Mutations of a minibinder designed against a Phycisphaerae flavohemoprotein

The starting design was a three-helix minibinder that lay against a helical face of the target, a flavohemoprotein from Phycisphaerae. All structures and effects described here came from structure prediction and may not reflect real binding.

Target sequence: MDRIQAHLVRSSLEDFCLCGPALVSSVIRNLGDHYPDLRGLFPDDTSRYHVRWFATLQQVARFCDTFHRLEKPLGELGKQAAACGATAAHYRIVRNELLQAMADLAGDAWTADTANSWSLVLDAMTGAMLAGAMDIRRAA

Starting binder sequence: MRKISRREALRRIKPLLIELFGYPEEELDEELAEAWFQIHAGGDLDSEEDFEFFERIMRRLARLSRR

Co-folded model of the target and the binder:
Amino acid sequence: MDRIQAHLVRSSLEDFCLCGPALVSSVIRNLGDHYPDLRGLFPDDTSRYHVRWFATLQQVARFCDTFHRLEKPLGELGKQAAACGATAAHYRIVRNELLQAMADLAGDAWTADTANSWSLVLDAMTGAMLAGAMDIRRAA
Amino acid sequence: MRKISRREALRRIKPLLIELFGYPEEELDEELAEAWFQIHAGGDLDSEEDFEFFERIMRRLARLSRR
């Protein structure tokens, strides 16, 4: 990821911060509407769960051009998610709904370059979490 | 409610992560320590309750990683 792509990710996240909880709330609402079978993977709608989701996105944006530094903390998150039943298919669904929610909130500010930059970051995040999940399955 | 400074909270996180996950001290700066806290707990670094929640989660995850 180059410096311009990192800037686009960080800049758009600052804009999402100004919208309060709208991004994460929109994703959770859309997942429930479009994929009701996934409800077992979400805790009850608590303030800590929303805070952790957005706080995680903030860290991913902070480190997006040095992403290898997040591989261990995200891998441990992936182990937790795998223990709850999360699979690669689930990550793809959440990734796509997150990108759509970002596009909806950003409106005209959502460019192809911004979307591509976020796609790179979210794919890296998914990869780190899935790598941690594989360690759980191999630990015997 | 007990409060501690952000700098002091981050100083508490680093030795915990070194103990549980084997970080070299030179790789674990305040920025990465904060990332661990926010990713796994979220909330306020100056909250003793949030730090205690974070520590419980980290110890549970460390046990899973060793299995």
């Amino acid at each position: 990821m180059d410096r311009i792509q990192a800037h686009l990710v960080r800049s758009s996240l600052e804009d999402f911060c100004l919208c309060g909880p709208a991004l994460v709330s929109s994703v959770i609402r859309n997942l429930g509407d479009h994929y009701p079978d996934l409800r077992g993977l979400f805790p009850d709608d608590t303030s800590r769960y929303h805070v952790r989701w957005f706080a995680t996105l903030q860290q991913v944006a902070r480190f997006c051009d040095t992403f290898h530094r997040l591989e261990k903390p995200l891998g441990e998150l992936g182990k937790q998610a795998a223990a709850c039943g999360a699979t690669a298919a689930h990550y793809r669904i959440v990734r796509n709904e997150l990108l759509q929610a970002m596009a909806d909130l950003a409106g005209d500010a959502w460019t192809a370059d911004t979307a591509n930059s976020w796609s790179l970051v979210l794919d890296a995040m998914t990869g780190a979490m899935l790598a941690g999940a594989m360690d759980i399955r191999r630990a015997a | 409610m007990r409060k501690i400074s952000r700098r002091e909270a981050l100083r508490r996180i680093k030795p915990l992560l070194i103990e549980l996950f084997g970080y070299p001290e030179e790789e674990l700066d305040e920025e990465l320590a904060e990332a661990w806290f926010q990713i796994h707990a979220g909330g306020d670094l100056d909250s003793e309750e949030d730090f205690e929640f974070f520590e419980r989660i980290m110890r549970r995850l460390a046990r899973l990683s060793r299995r």

The binder's second helix supplied most of the interface, with A35, W36, I39 and H40 resting on a target surface that included Q59, F63, P73 and L77. Around this center, binder D29, E34 and D50 formed salt bridges with target R69, R62 and R48, respectively. Each mutant was compared with the parent sequence, meaning the best design up to that point. All mutations were in the binder.

Mutant 1. F21L and W36Q replaced two aromatic residues that lay against target K72 and E76, with W36 also covering P73. With both applied, predicted binding was reduced. L21 hardly reached the target, while Q36 kept P73 and hydrogen-bonded to E76 but lost K72. The new polar contact apparently did not make up for the lost packing.

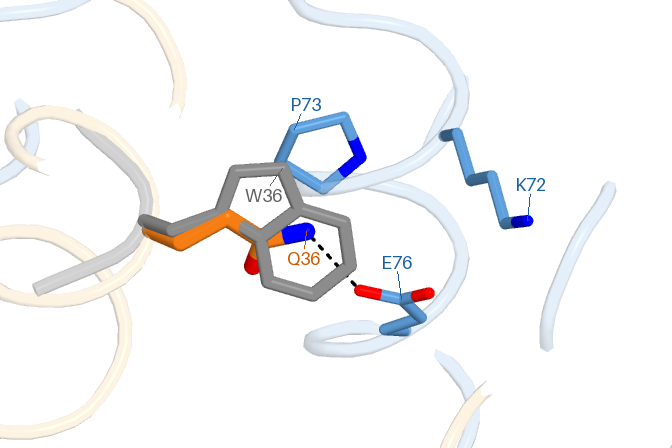
W36Q near target K72, P73 and E76, with the old side chain gray, the new one orange and target residues blue. These views use one predicted model apiece and draw its polar contacts as dashes; the text goes by what most predictions agree on, which may be fewer bonds.

Mutant 2. This combined P15E, E31D, H40F and S65N. P15 had no steady contact, E31 lay against target R62 and F63, H40 touched R52, P73, E76 and L77, and S65 hydrogen-bonded to E76 and K79. The computed call was an improvement, and this became the parent sequence. F40 kept the backbone hydrogen bond to R52 and packed across P73, E76, L77 and Q80. N65 preserved the serine's bonding partners, D31 only grazed the target, and E15 made no steady contact. A nonpolar ring plausibly suited the proline and leucine, although no mutation was isolated.

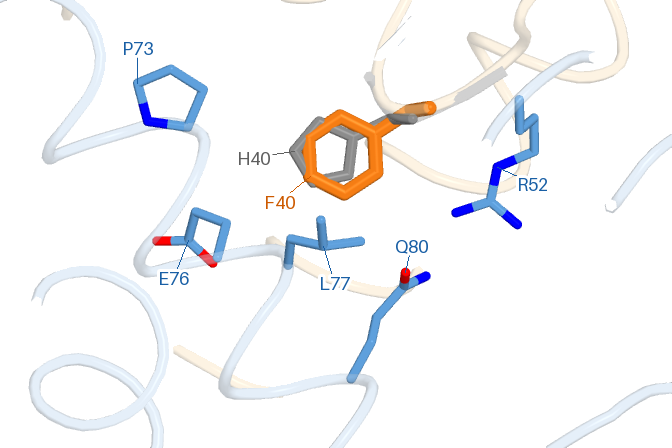
H40F with target R52, P73, E76, L77 and Q80.

Mutant 3. F21I and L32M altered a ring resting on target K72 and a leucine that grazed F63, R69 and L70. When these were made, predicted binding went down. M32 packed on F63 and R69, but I21 scarcely met K72, and binder I39 lost its backbone hydrogen bond to R52. Isoleucine may have lacked the reach needed at position 21.

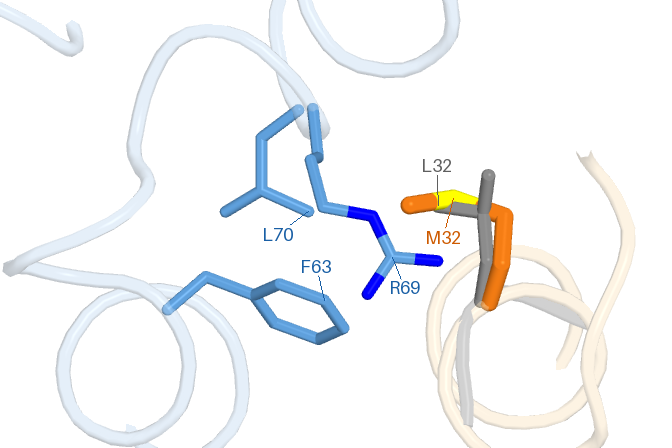
L32M with target F63, R69 and L70.

Mutant 4. The mutations were A35M, D50E, I57W and N65D. A35 sat against target Q59 and F63, D50 paired with R48, I57 brushed Q80, and N65 bonded to E76 and K79. The set greatly weakened the modelled interaction. M35 reached further, to L70 and P73, W57 packed on Q80, and E50 kept the salt bridge. D65 paired with K79 but brought negative charge close to E76. That repulsion, or crowding at position 35, may have outweighed the added contacts.

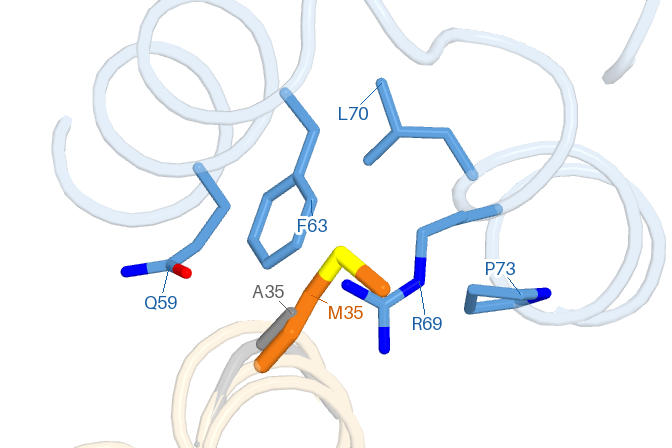
A35M with target Q59, F63, R69, L70 and P73.

Mutant 5. D31W, L32Y, W36Y and I39Q all fell in the second helix. D31 and L32 touched the target lightly, whereas W36 covered K72, P73 and E76, and I39 packed against T56, Q59, P73 and L77. With these applied, predicted binding was greatly reduced. No reliable bound arrangement emerged, so contacts could not be assigned. A polar glutamine in the nonpolar center was one possible cause.

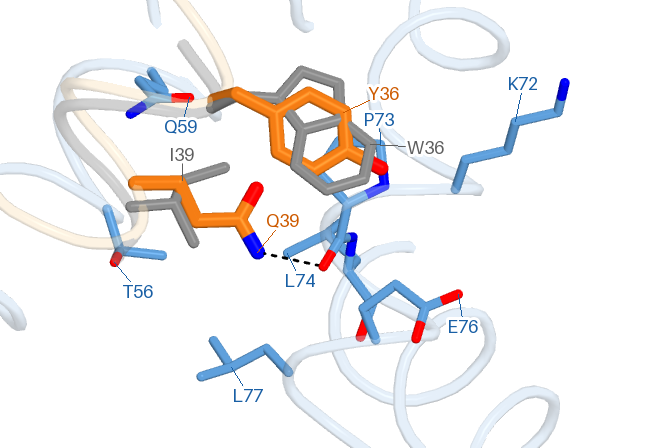
I39Q and W36Y with target T56, Q59, K72, P73, L74, E76 and L77.

Mutant 6. L32D and A33I changed the leucine near target F63, R69 and L70 and an alanine with no steady contact. The prediction here was worse than for the parent sequence. D32 formed a salt bridge with R69, I33 stayed off the target, and binder I39 lost its backbone bond to R52. Since binder D29 already paired with R69, another carboxylate may have offered little in return for the leucine.

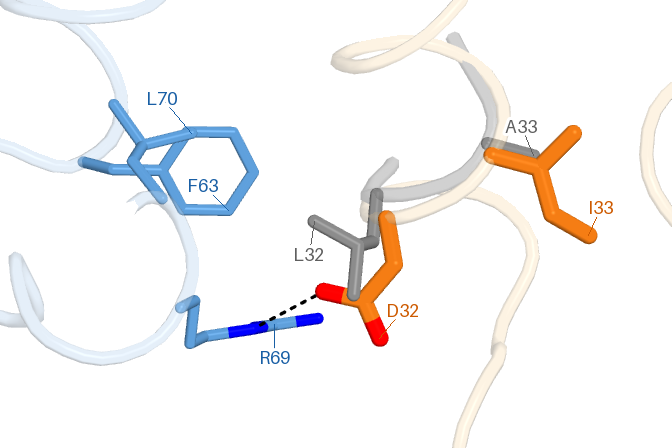
L32D and A33I with target F63, R69 and L70.

Mutant 7. D29A, D31N, E34K and I57A were combined. D29 and E34 formed salt bridges with target R69 and R62, while D31 grazed R62 and F63, and I57 grazed Q80. Expected binding fell sharply, and the binder could not be placed with confidence. Removing three acids and adding a lysine probably spoiled the charge match with the two arginines.

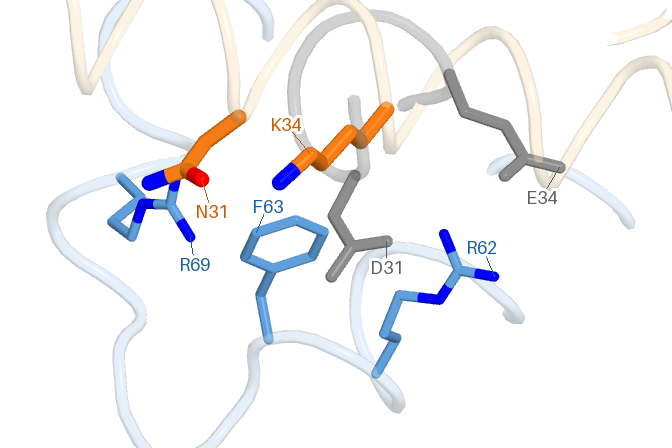
D31N and E34K, laid onto the parent's pose, with target R62, F63 and R69.

Mutant 8. F40I and G42I replaced the ring spanning target P73, E76, L77 and Q80 and a loop glycine close to V51, R52 and A55. The pair weakened the predicted interaction. I42 packed on all three of those neighbors, but I40 retained only E76, and binder D50 and F53 both lost R48. Isoleucine seemed unable to cover the ring's footprint, and the bulkier loop may have shifted the third helix.

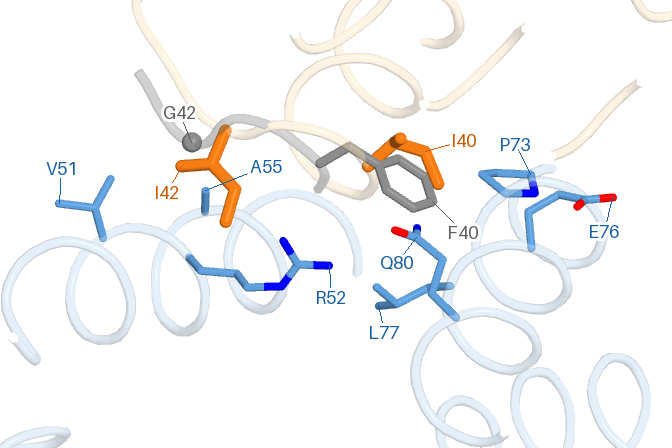
F40I and G42I with target V51, R52, A55, P73, E76, L77 and Q80.

Mutant 9. E34Q, A35V, F40I and N65H altered the salt bridge to target R62, the alanine against Q59 and F63, the ring over P73 and L77, and the hydrogen bonds to E76 and K79. With all four, modelled binding was much reduced. Q34 barely reached R62, V35 traded Q59 for L70, and I40 kept only its backbone bond to R52. H65 still bonded to both partners, so the losses at 34 and 40 seemed likelier causes.

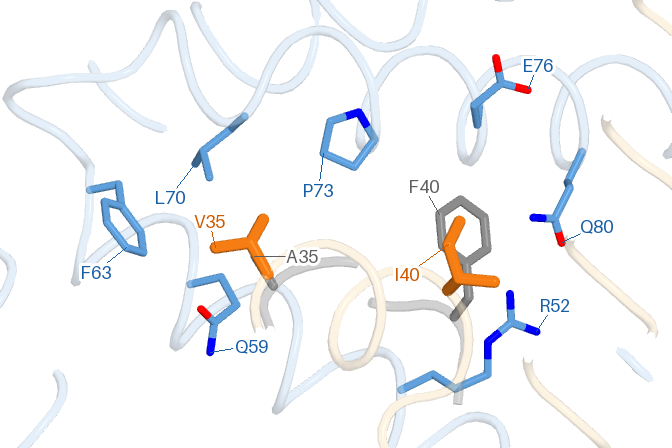
F40I and A35V with target R52, Q59, F63, L70, P73, E76 and Q80.

Mutant 10. This carried Y23Q, F40I, N65D and R67Y. Y23 rested on target K72, F40 and N65 held the contacts described above, and R67 had no steady partner. The computed call was a decline. Q23 largely let go of K72, I40 packed only on E76, D65 again sat between attractive K79 and repulsive E76, and Y67 stayed clear. Reduced aromatic packing probably contributed.

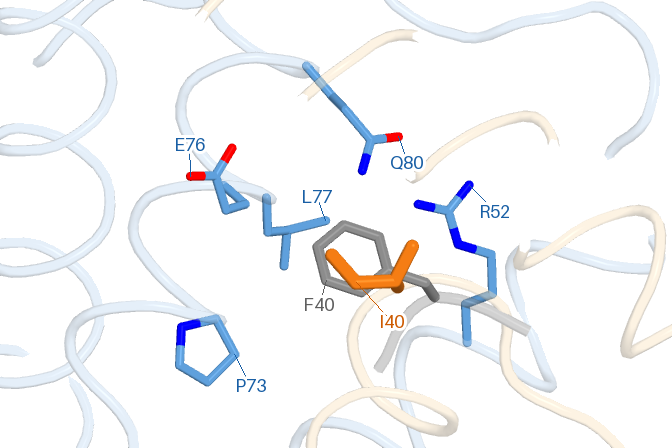
F40I with target R52, P73, E76, L77 and Q80.

Mutant 11. K3R changed a residue with no steady contact, and F21M changed the ring against target K72. Predicted binding went up, and this mutant became the parent sequence. R3 remained off the interface, while M21 made a backbone hydrogen bond to K72. Binder L61 gained E76, although I39 lost L77 and its bond to R52. Flexible methionine may have let the backbone settle against K72, but the contacts did not clearly explain the gain.

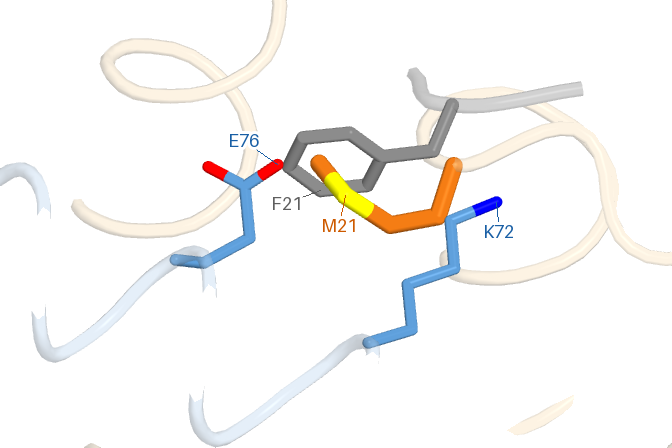
F21M with target K72 and E76.

Mutant 12. M21L, L32H, F40L and A41G were introduced together. M21 and A41 made backbone hydrogen bonds to target K72 and R48, L32 now packed on R69, and F40 spanned P73 to Q80. The changes substantially weakened the predicted interaction. H32 added a hydrogen bond to the R69 backbone and G41 kept R48, but L21 lost steady contact and L40 held only E76 and L77. Leucine appeared to be a poor substitute at both 21 and 40.

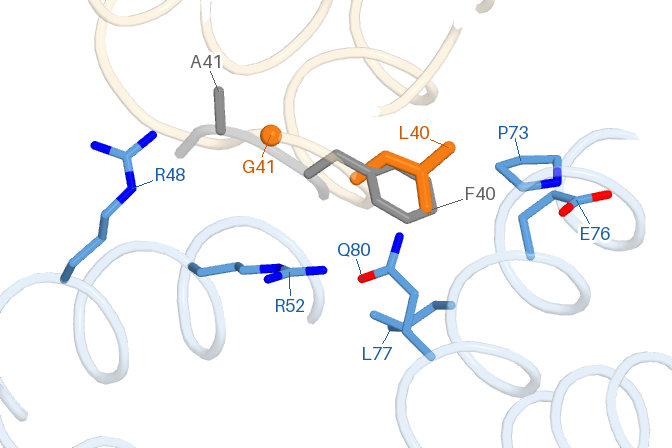
F40L and A41G with target R48, R52, P73, E76, L77 and Q80.

Mutant 13. D31E and L32D changed an aspartate now paired with target R62 and the leucine on R69. With these applied, expected binding was reduced. E31 packed on R62 and F63 but moved its salt bridge to R69, which D32 also engaged. Gathering acids around one arginine may have cost more than it returned.

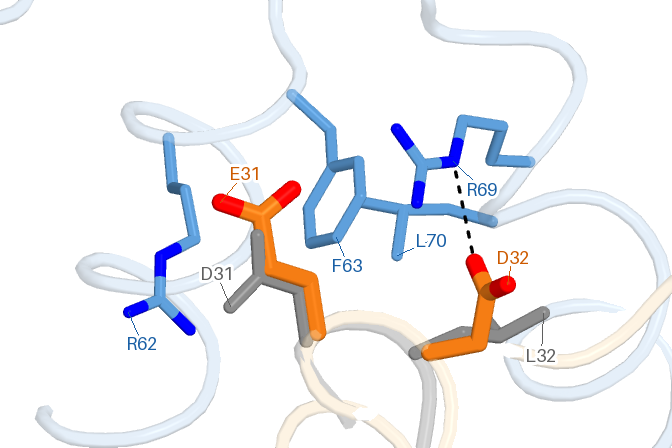
D31E and L32D with target R62, F63, R69 and L70.

Mutant 14. M21F, D31E, W36Y and Q38F altered the backbone bond to target K72, the salt bridge to R62, the packing over K72, P73 and E76, and a contact with Q59. The prediction was far worse. E31 bridged both R62 and R69, and F38 kept Q59, but F21 lost K72 and Y36 covered only P73. As with glutamine, a smaller residue at 36 left K72 uncovered, which probably contributed.

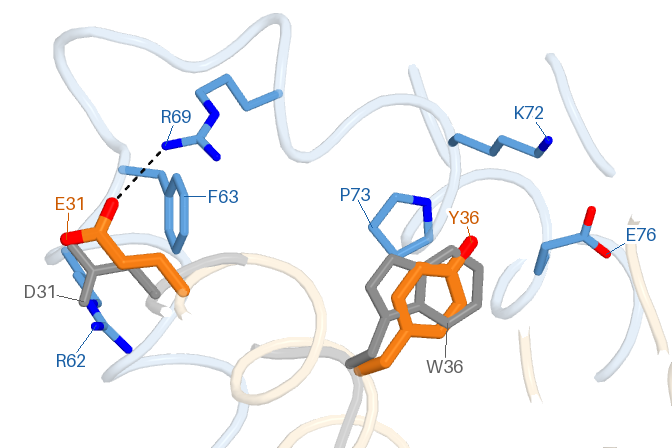
W36Y and D31E with target R62, F63, R69, K72, P73 and E76.

Mutant 15. E26D shortened a loop residue with no steady contact, and L32D replaced the leucine on target R69. Modelled binding went down. D32 again paired with R69, D26 stayed off the target, and no other contacts changed. This was the clearest suggestion that leucine served better here than an added salt bridge.

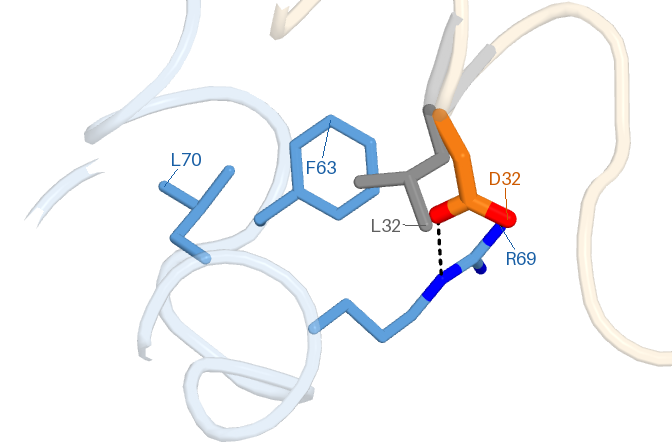
L32D with target F63, R69 and L70.

Mutant 16. L32D was paired with A41N, changing the leucine on target R69 and the alanine whose backbone bonded to R48. The pair weakened the predicted interaction. D32 formed its salt bridge and N41 added a hydrogen bond to R48, but binder F40 lost its bond to R52 and L61 lost Q80. The new polar contacts apparently did not compensate.

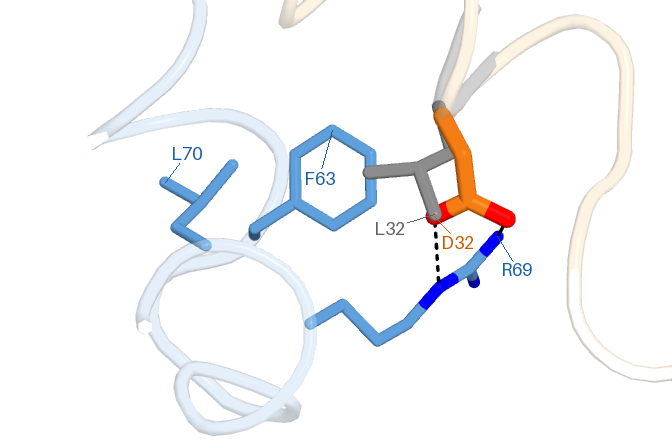
L32D with target F63, R69 and L70.

The best design overall was mutant 11, which carried K3R, P15E, F21M, E31D, H40F and S65N. Its interface was predicted with confidence, and its computed binding was better than that of the starting design.

Final binder sequence: MRRISRREALRRIKELLIELMGYPEEELDEDLAEAWFQIFAGGDLDSEEDFEFFERIMRRLARLNRR

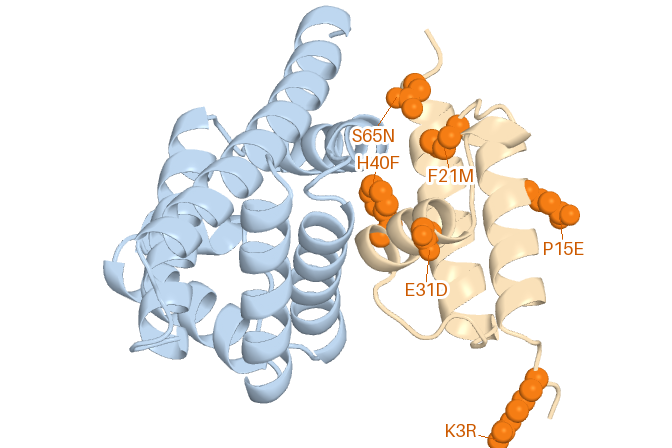
The final complex, with the target pale blue, the binder pale orange and side chains differing from the start as orange spheres.

Although mutations were always tested in groups, the predictions favored a nonpolar center on the binder's second helix: small A35 against target Q59 and F63, large W36 over K72 and P73, aliphatic I39 against T56, Q59 and P73, and aromatic F40 across P73, L77 and Q80. At the rim, they favored binder acids at 29, 31, 34 and 50 facing target R69, R62 and R48, together with methionine at 21 and tyrosine at 23 beside K72, leucine at 32, and a neutral hydrogen-bonding residue at 65 between E76 and K79. They disfavored mutants with leucine or isoleucine at 21 or 40, smaller residues at 36, larger ones at 35, aspartate at 32 or 65, or loss of the acid at 34. Added salt bridges and hydrogen bonds repeatedly failed to improve predicted binding when existing packing was given up.